Swaps in a minibinder against gamma-glutamylcyclotransferase

The target was a bacterial gamma-glutamylcyclotransferase.

Target sequence: MTMDAPLRLFVYGTLKRGFWNHRRFCDGFVSAQDAAVCGRLYEMPSGLPALLVPEESVLAEGSADVREDLQMQEHPGRDPADAFQAATAAAGEWMRVSGEMFTFDDPKPRLRDLDWLEGFQPGEPCFYRRVLVPVETSAGTAAAWTYIIAEEPSRDWRLLRSGAWPEEGGPGGRD

Starting binder sequence: MTREEFEELKMEVFKELIDVSFDAHKKREELGGEHEEIFDEQERVNKKYRLMILRATATEDDLEELQEKLEDIKEFLNS

Modelled complex:
Amino acid sequence: MTMDAPLRLFVYGTLKRGFWNHRRFCDGFVSAQDAAVCGRLYEMPSGLPALLVPEESVLAEGSADVREDLQMQEHPGRDPADAFQAATAAAGEWMRVSGEMFTFDDPKPRLRDLDWLEGFQPGEPCFYRRVLVPVETSAGTAAAWTYIIAEEPSRDWRLLRSGAWPEEGGPGGRD
Amino acid sequence: MTREEFEELKMEVFKELIDVSFDAHKKREELGGEHEEIFDEQERVNKKYRLMILRATATEDDLEELQEKLEDIKEFLNS
Repeated sequence: MTMDAPLRLFVYGTLKRGFWNHRRFCDGFVSAQDAAVCGRLYEMPSGLPALLVPEESVLAEGSADVREDLQMQEHPGRDPADAFQAATAAAGEWMRVSGEMFTFDDPKPRLRDLDWLEGFQPGEPCFYRRVLVPVETSAGTAAAWTYIIAEEPSRDWRLLRSGAWPEEGGPGGRD
Repeated sequence: MTREEFEELKMEVFKELIDVSFDAHKKREELGGEHEEIFDEQERVNKKYRLMILRATATEDDLEELQEKLEDIKEFLNS
């Protein structure tokens, strides 16, 4: 790995340890940390989570070129800590969204499979965008890739005020 | 079927769609260009129904159609 940095991925949903997409798509991480982003986390009617982040916090858009993505991850043009603070000060009702940050030493096959899972194709209309955002951990703030919703939340999406998915207690039948 | 039963079925079918579609995705790589028509169809199925479920527009009939399509591709993948 003398030429390329490990891939950093922030996850907040079914890719988290103990959830049903984790093993197939995140097995083989080289590190895992509790993490947070500044955003808004919704539960869609499907029961699946959707993340929005302030556009001020988007450091880069995902591309078709893994090397470009890793270069942006390591050299985003803004200090991730400064970007995180700017996001918390941004207009809107943004909050702390809890998740996990994984690192992987196999970025090319890893991103291919993750982008496939999320249906992300650079330059195409997609339900999810892959974006680089500041991610807070106990070790500090780093830039990491994550998948956010490309659409505005519809009225029947439920804001998860705890900032975590899944959320205990909610509209009937969820306990 | 009740709304709760429908939502549970929808999530179960969604998980199966992801699992089967990923298996097909990896099998396509393994086969190196053979059976492309089958894999193209499976990709269309995955994209179509995934969006219907994520946007909450899938009906009970849509889920039944999807289940039939998933059984067909599973049979192919296991052959």

The structures and effects on binding described here were computed, not measured, and are best read as plausible guesses.

Mutant 1. The swap K26F, in the binder's first helix, replaced a lysine that formed a salt bridge with target D113 while lying near the like charge of R112. The modelled interaction got weaker. The phenylalanine only grazed D113, so the lost ion pair probably mattered more than any relief from repulsion.

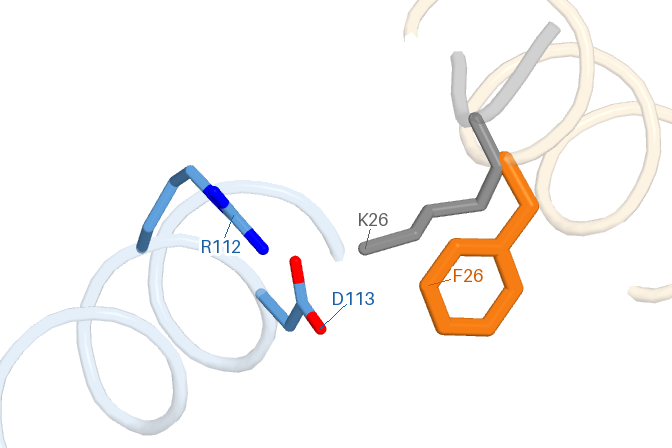
K26F beside target R112 and D113, with the old side chain in gray, the new one in orange and target residues in blue. Here and below, any dashes link polar atoms that lie close in one sampled model; the description keeps to bonds found in a majority of the models.

Mutant 2. E7L and F22M were made together in the first helix, where E7 brushed target P45 and F22 lay against target R24, F25, D113 and W116. The pair ranked worse than the parent. Both new residues kept the same neighbors, while binder D19 lost a backbone hydrogen bond with target R24 and binder R50 gained one to the backbone of W116. A flexible methionine may fill this aromatic site less well than a ring, but neither swap could be blamed alone.

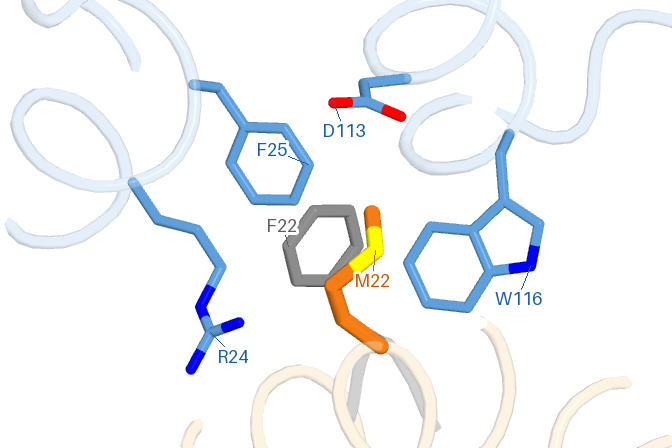
F22M among target R24, F25, D113 and W116.

Mutant 3. In the second helix, L54W enlarged a leucine that rested on target F127. The calculation showed no real preference, and the parent was kept. The tryptophan lay against target M44 and I149 instead, apparently trading one hydrophobic contact for another of similar worth.

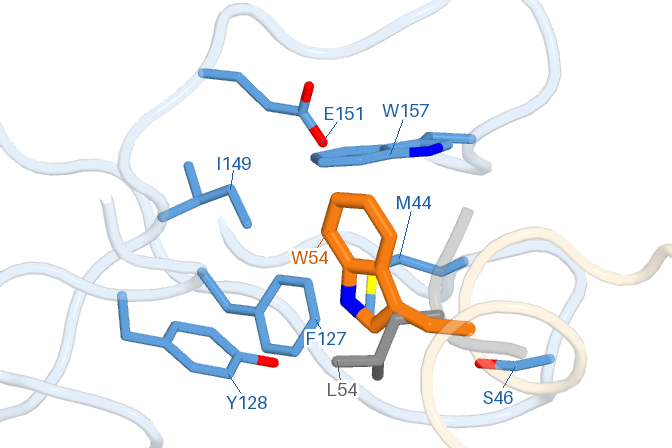
L54W with target M44, F127, I149 and nearby residues.

Mutant 4. R55K changed the next residue, an arginine that leaned on target F127 and paired with E151. This mutant ranked about level with the parent and was not taken up. Lysine preserved both interactions, suggesting that either long, positive side chain could serve.

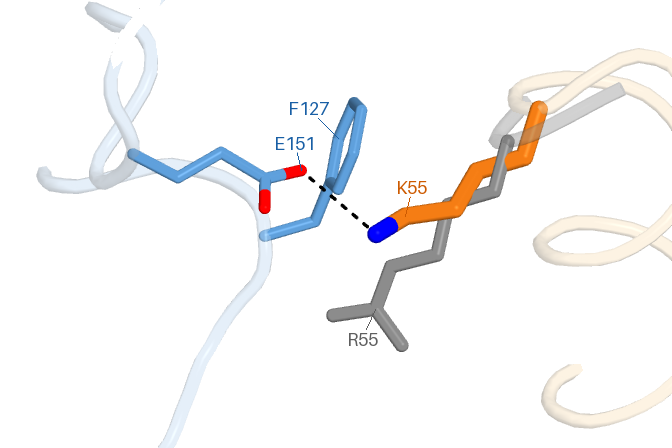
R55K next to target F127 and E151.

Mutant 5. R50K altered a second-helix arginine that donated a hydrogen bond to the backbone of target L117. It outperformed the parent in silico and became the new parent. Lysine made the same bond, so the contacts did not explain the gain, although its compact amine may fit more easily against the backbone.

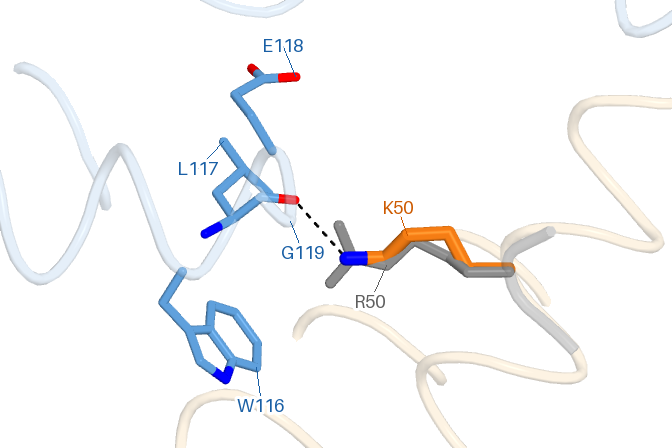
R50K alongside target W116, L117, E118 and G119.

Mutant 6. N46F put a ring in place of a second-helix asparagine that made only glancing contact with target W116. The calculation strongly disfavored it. The phenylalanine found no lasting partner on the target, binder E43 lost a hydrogen bond to W116, and binder D19 came away from R24. The added bulk may have disturbed how the helices sat.

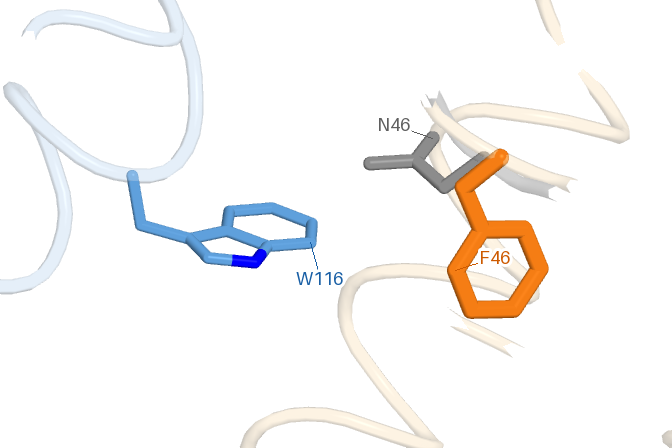
N46F near target W116.

Mutant 7. E43N shortened and neutralized the second-helix glutamate that accepted that hydrogen bond from target W116. The swap was expected to hurt binding. Asparagine made no consistent contact with the target, perhaps because it could not reach the indole NH, and the backbone bond between binder D19 and target R24 also disappeared.

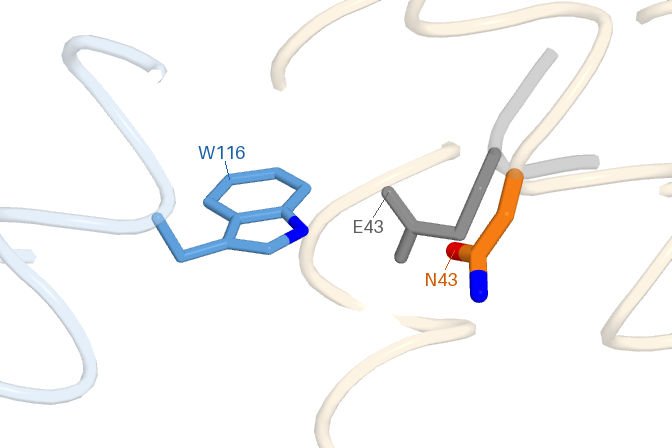
E43N and target W116.

Mutant 8. L54A trimmed the binder leucine resting on target F127. It underperformed the parent in silico. Alanine still touched F127, but binder R55 no longer did, and the D19 backbone bond with target R24 was absent. A methyl group probably offered too little surface to hold this hydrophobic patch together.

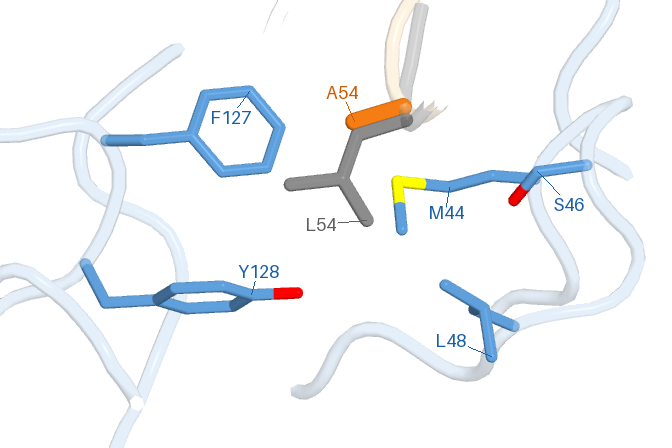
L54A with target M44, L48, F127 and Y128.

Mutant 9. M11I was combined with F22M in the first helix. M11 had packed against target L48, and F22 against target R24, F25, D113 and W116. The modelled interaction got much weaker. M22 retained those neighbors, but I11 left L48 and merely skimmed target P171, and the D19 backbone bond was lost. A branched isoleucine may lack methionine's reach, though the two swaps could not be separated.

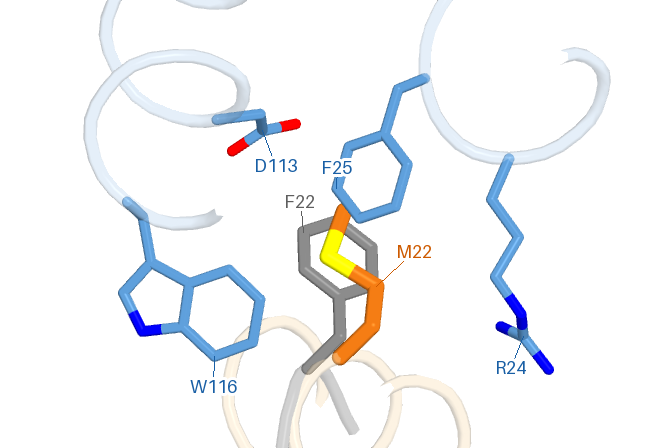
F22M surrounded by target R24, F25, D113 and W116.

Mutant 10. K50Y replaced the binder lysine bonded to the backbone of target L117. This mutant ranked far worse. Tyrosine kept that hydrogen bond, but the bonds from binder E43 to W116 and from binder D19 to R24 were gone. The backbone bond alone was evidently not enough, and a rigid, uncharged ring may have suited the spot less well than a flexible cation.

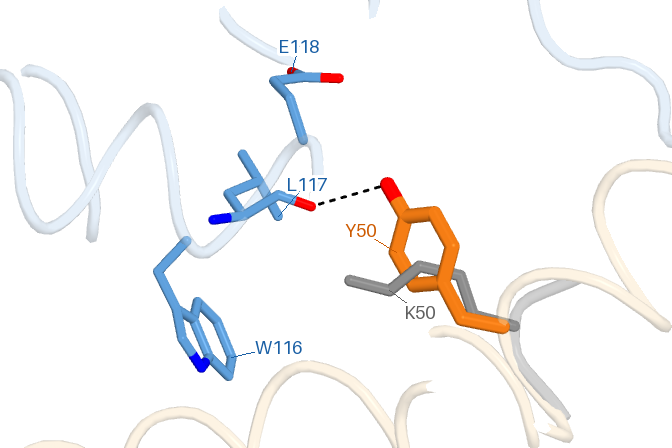
K50Y beside target W116, L117 and E118.

Mutant 11. F14E and F22Y changed two first-helix rings, with F14 lying on target W20 and L48, and F22 on target R24, F25, D113 and W116. Together they were expected to hurt binding badly. E14 kept only a faint touch on L48, Y22 lost D113, binder I18 separated from W20 and L117, and the D19 backbone bond broke. Placing a charge on a hydrophobic surface was the likelier cause, but the added hydroxyl may have contributed.

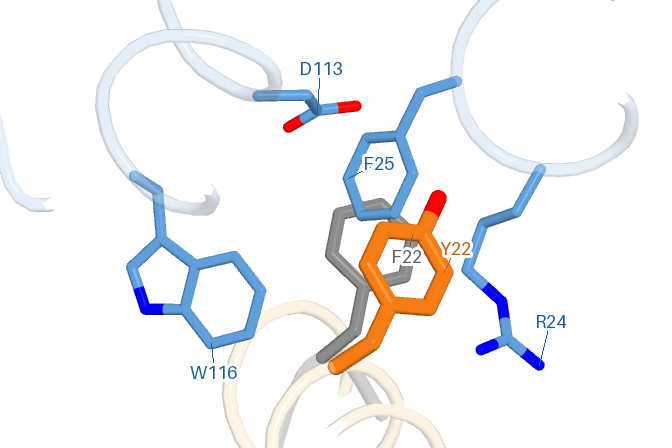
F22Y with target R24, F25, D113 and W116.

Mutant 12. E43Q turned the binder glutamate bonded to target W116 into an amide of the same length. The calculation disfavored it. Glutamine had no stable contact with the target, and binder D19 lost its hold on R24. Since length was preserved, short reach could not be the whole story for asparagine, and the charged carboxylate, a stronger acceptor, seemed to matter.

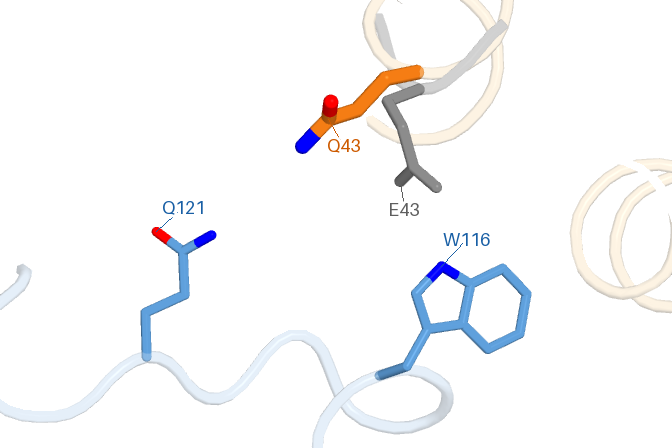
E43Q near target W116 and Q121.

Mutant 13. L54W and R55K were tried together, at the two binder residues lying on target F127, the second also paired with E151. The ranking was essentially unchanged, and the parent stayed. This time W54 contacted target E118, F127 and Y128, while K55 kept the arginine's interactions and the D19 backbone bond dropped out. The tryptophan's different placement suggested room for bulk, but no snug pocket to reward it.

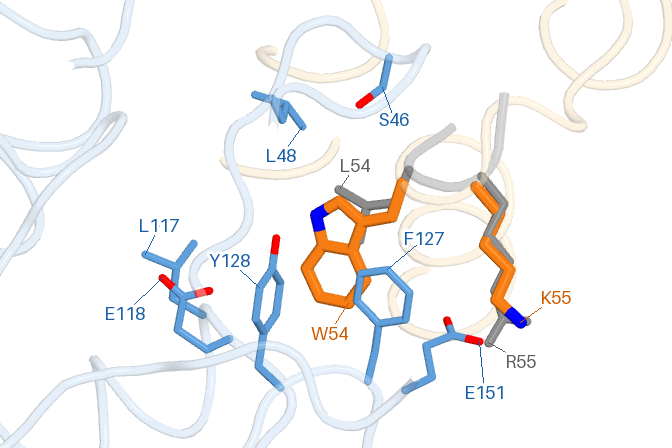
L54W and R55K with target E118, F127, Y128 and E151.

Mutant 14. E43I substituted a branched hydrocarbon for the binder glutamate that bonded to target W116. It fell far behind the parent in silico. Isoleucine did not engage the target, and binder D19 again parted from R24. It could not accept a hydrogen bond at all, which may be why it fared worse than either amide.

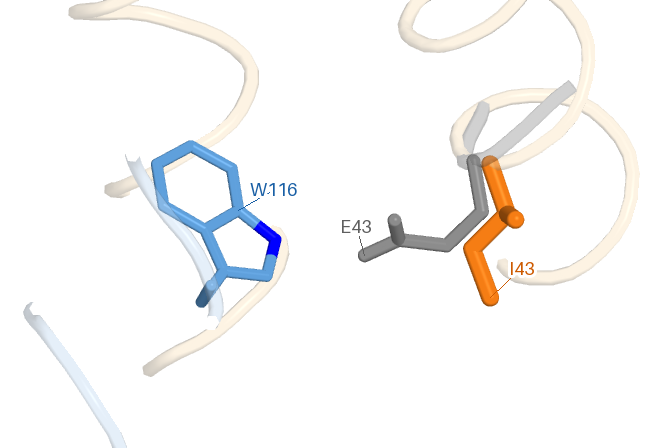
E43I and target W116.

Mutant 15. D23W in the first helix came with I38T in the second. D23 had formed a salt bridge with target R24, whereas I38 had no regular contact with the target. The calculation favored the pair, and both were carried forward. Neither new residue settled against the target, and binder D19 lost its contacts with R24, so the interface offered no explanation and neither swap could claim the credit. The result also argued against blaming earlier setbacks on the D19 bond alone.

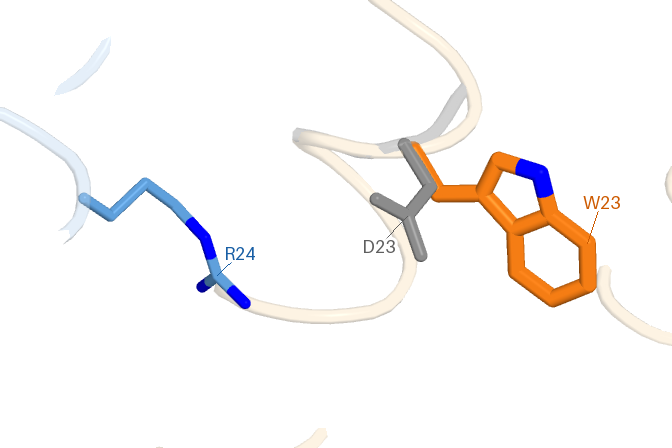
D23W near target R24.

Mutant 16. L54G removed the binder side chain that rested on target F127. The predicted interaction weakened sharply. Glycine only brushed target M44, P45 and S46, and binder R55 lost its salt bridge to E151, although D19 regained contact with R24. With tryptophan tolerated and alanine disfavored, this position appeared to need hydrophobic bulk, and glycine may also have loosened the helix.

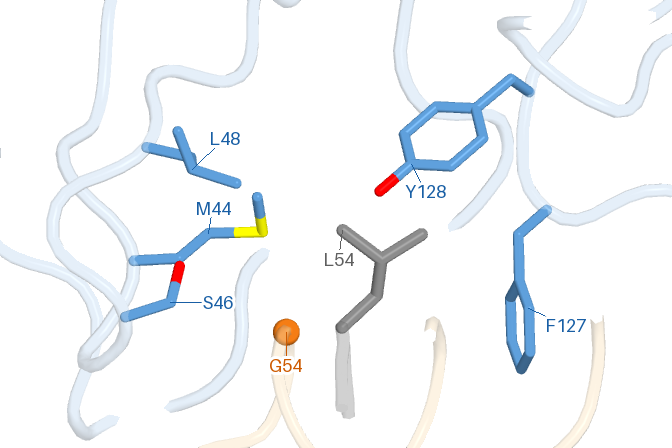
L54G with target M44, S46 and F127.

Mutant 17. S21G and H25F changed two first-helix residues that both lay against target W116, with H25 also hydrogen bonded to D113. The modelled interaction got stronger, and this mutant became the parent. G21 hardly touched W116, while binder F25 packed against both W116 and R112. Binder K47 gained a hydrogen bond to target Q121, and K50 gained one to the W116 backbone. The phenyl ring may have suited the indole and arginine surfaces, with glycine making room, but neither swap was tested alone.

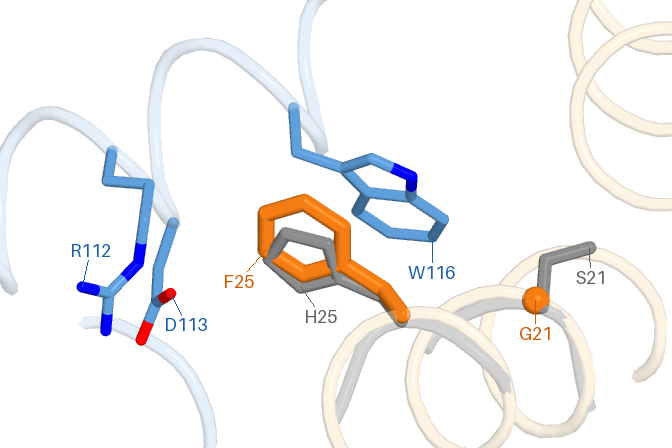
H25F and S21G with target R112, D113 and W116.

Mutant 18. G21W placed an indole at the binder glycine that sat just at the edge of target W116. It ranked far worse than the parent. The tryptophan did pack against W116, and binder D19 picked up contact with R24, so added contact did not mean a better design. A large ring probably crowded a space that had accommodated serine and glycine.

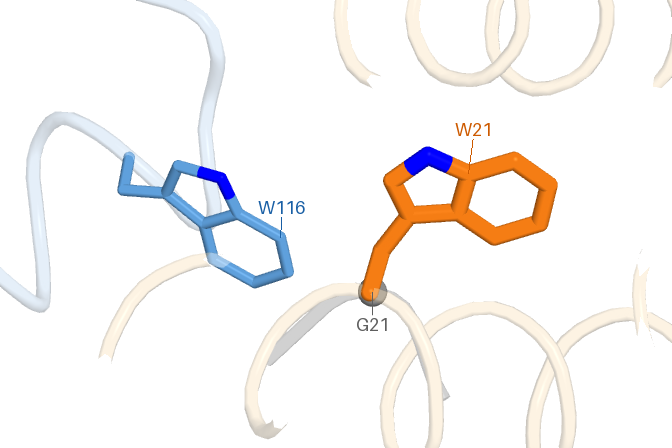
G21W against target W116.

The best design was mutant 17, which carried S21G, D23W, H25F, I38T and R50K. It ranked far better than the starting binder, and its interface was predicted with confidence.

Final binder sequence: MTREEFEELKMEVFKELIDVGFWAFKKREELGGEHEETFDEQERVNKKYKLMILRATATEDDLEELQEKLEDIKEFLNS

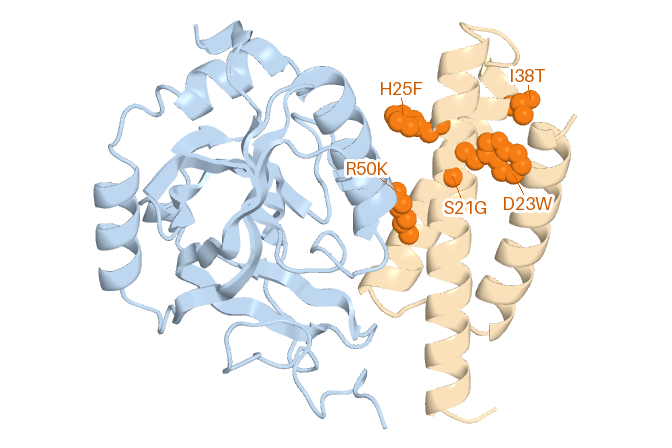
The whole final complex, with the target in pale blue, the binder in pale orange and side chains that differ from the start as orange spheres.

Overall, the predictions favored a hydrophobic face along the binder's first helix. M11, F14 and I18 covered target L48, W20 and L117 between them, while binder F22 and F25 lay against W116 and its neighbors, with a very small residue at position 21. Much of this evidence came from paired swaps. At the edge, binder D19, K26 and E29 formed salt bridges with target R24, D113 and R112, respectively, though only K26 was tested directly.

On the second helix, the calculation preferred lysine at position 50, bonded to the backbone of target W116 and L117. It also favored a hydrophobe of at least leucine's size at 54, by target F127, and accepted arginine or lysine at 55 to pair with E151. Glutamate at 43 outranked every replacement tried, even though its bond to W116 was not among the final contacts. The changes to avoid, by these predictions, were large rings at binder positions 21, 26, 46 and 50, shrinking 54, neutralizing 43 and, less certainly, replacing M11, F14 or F22.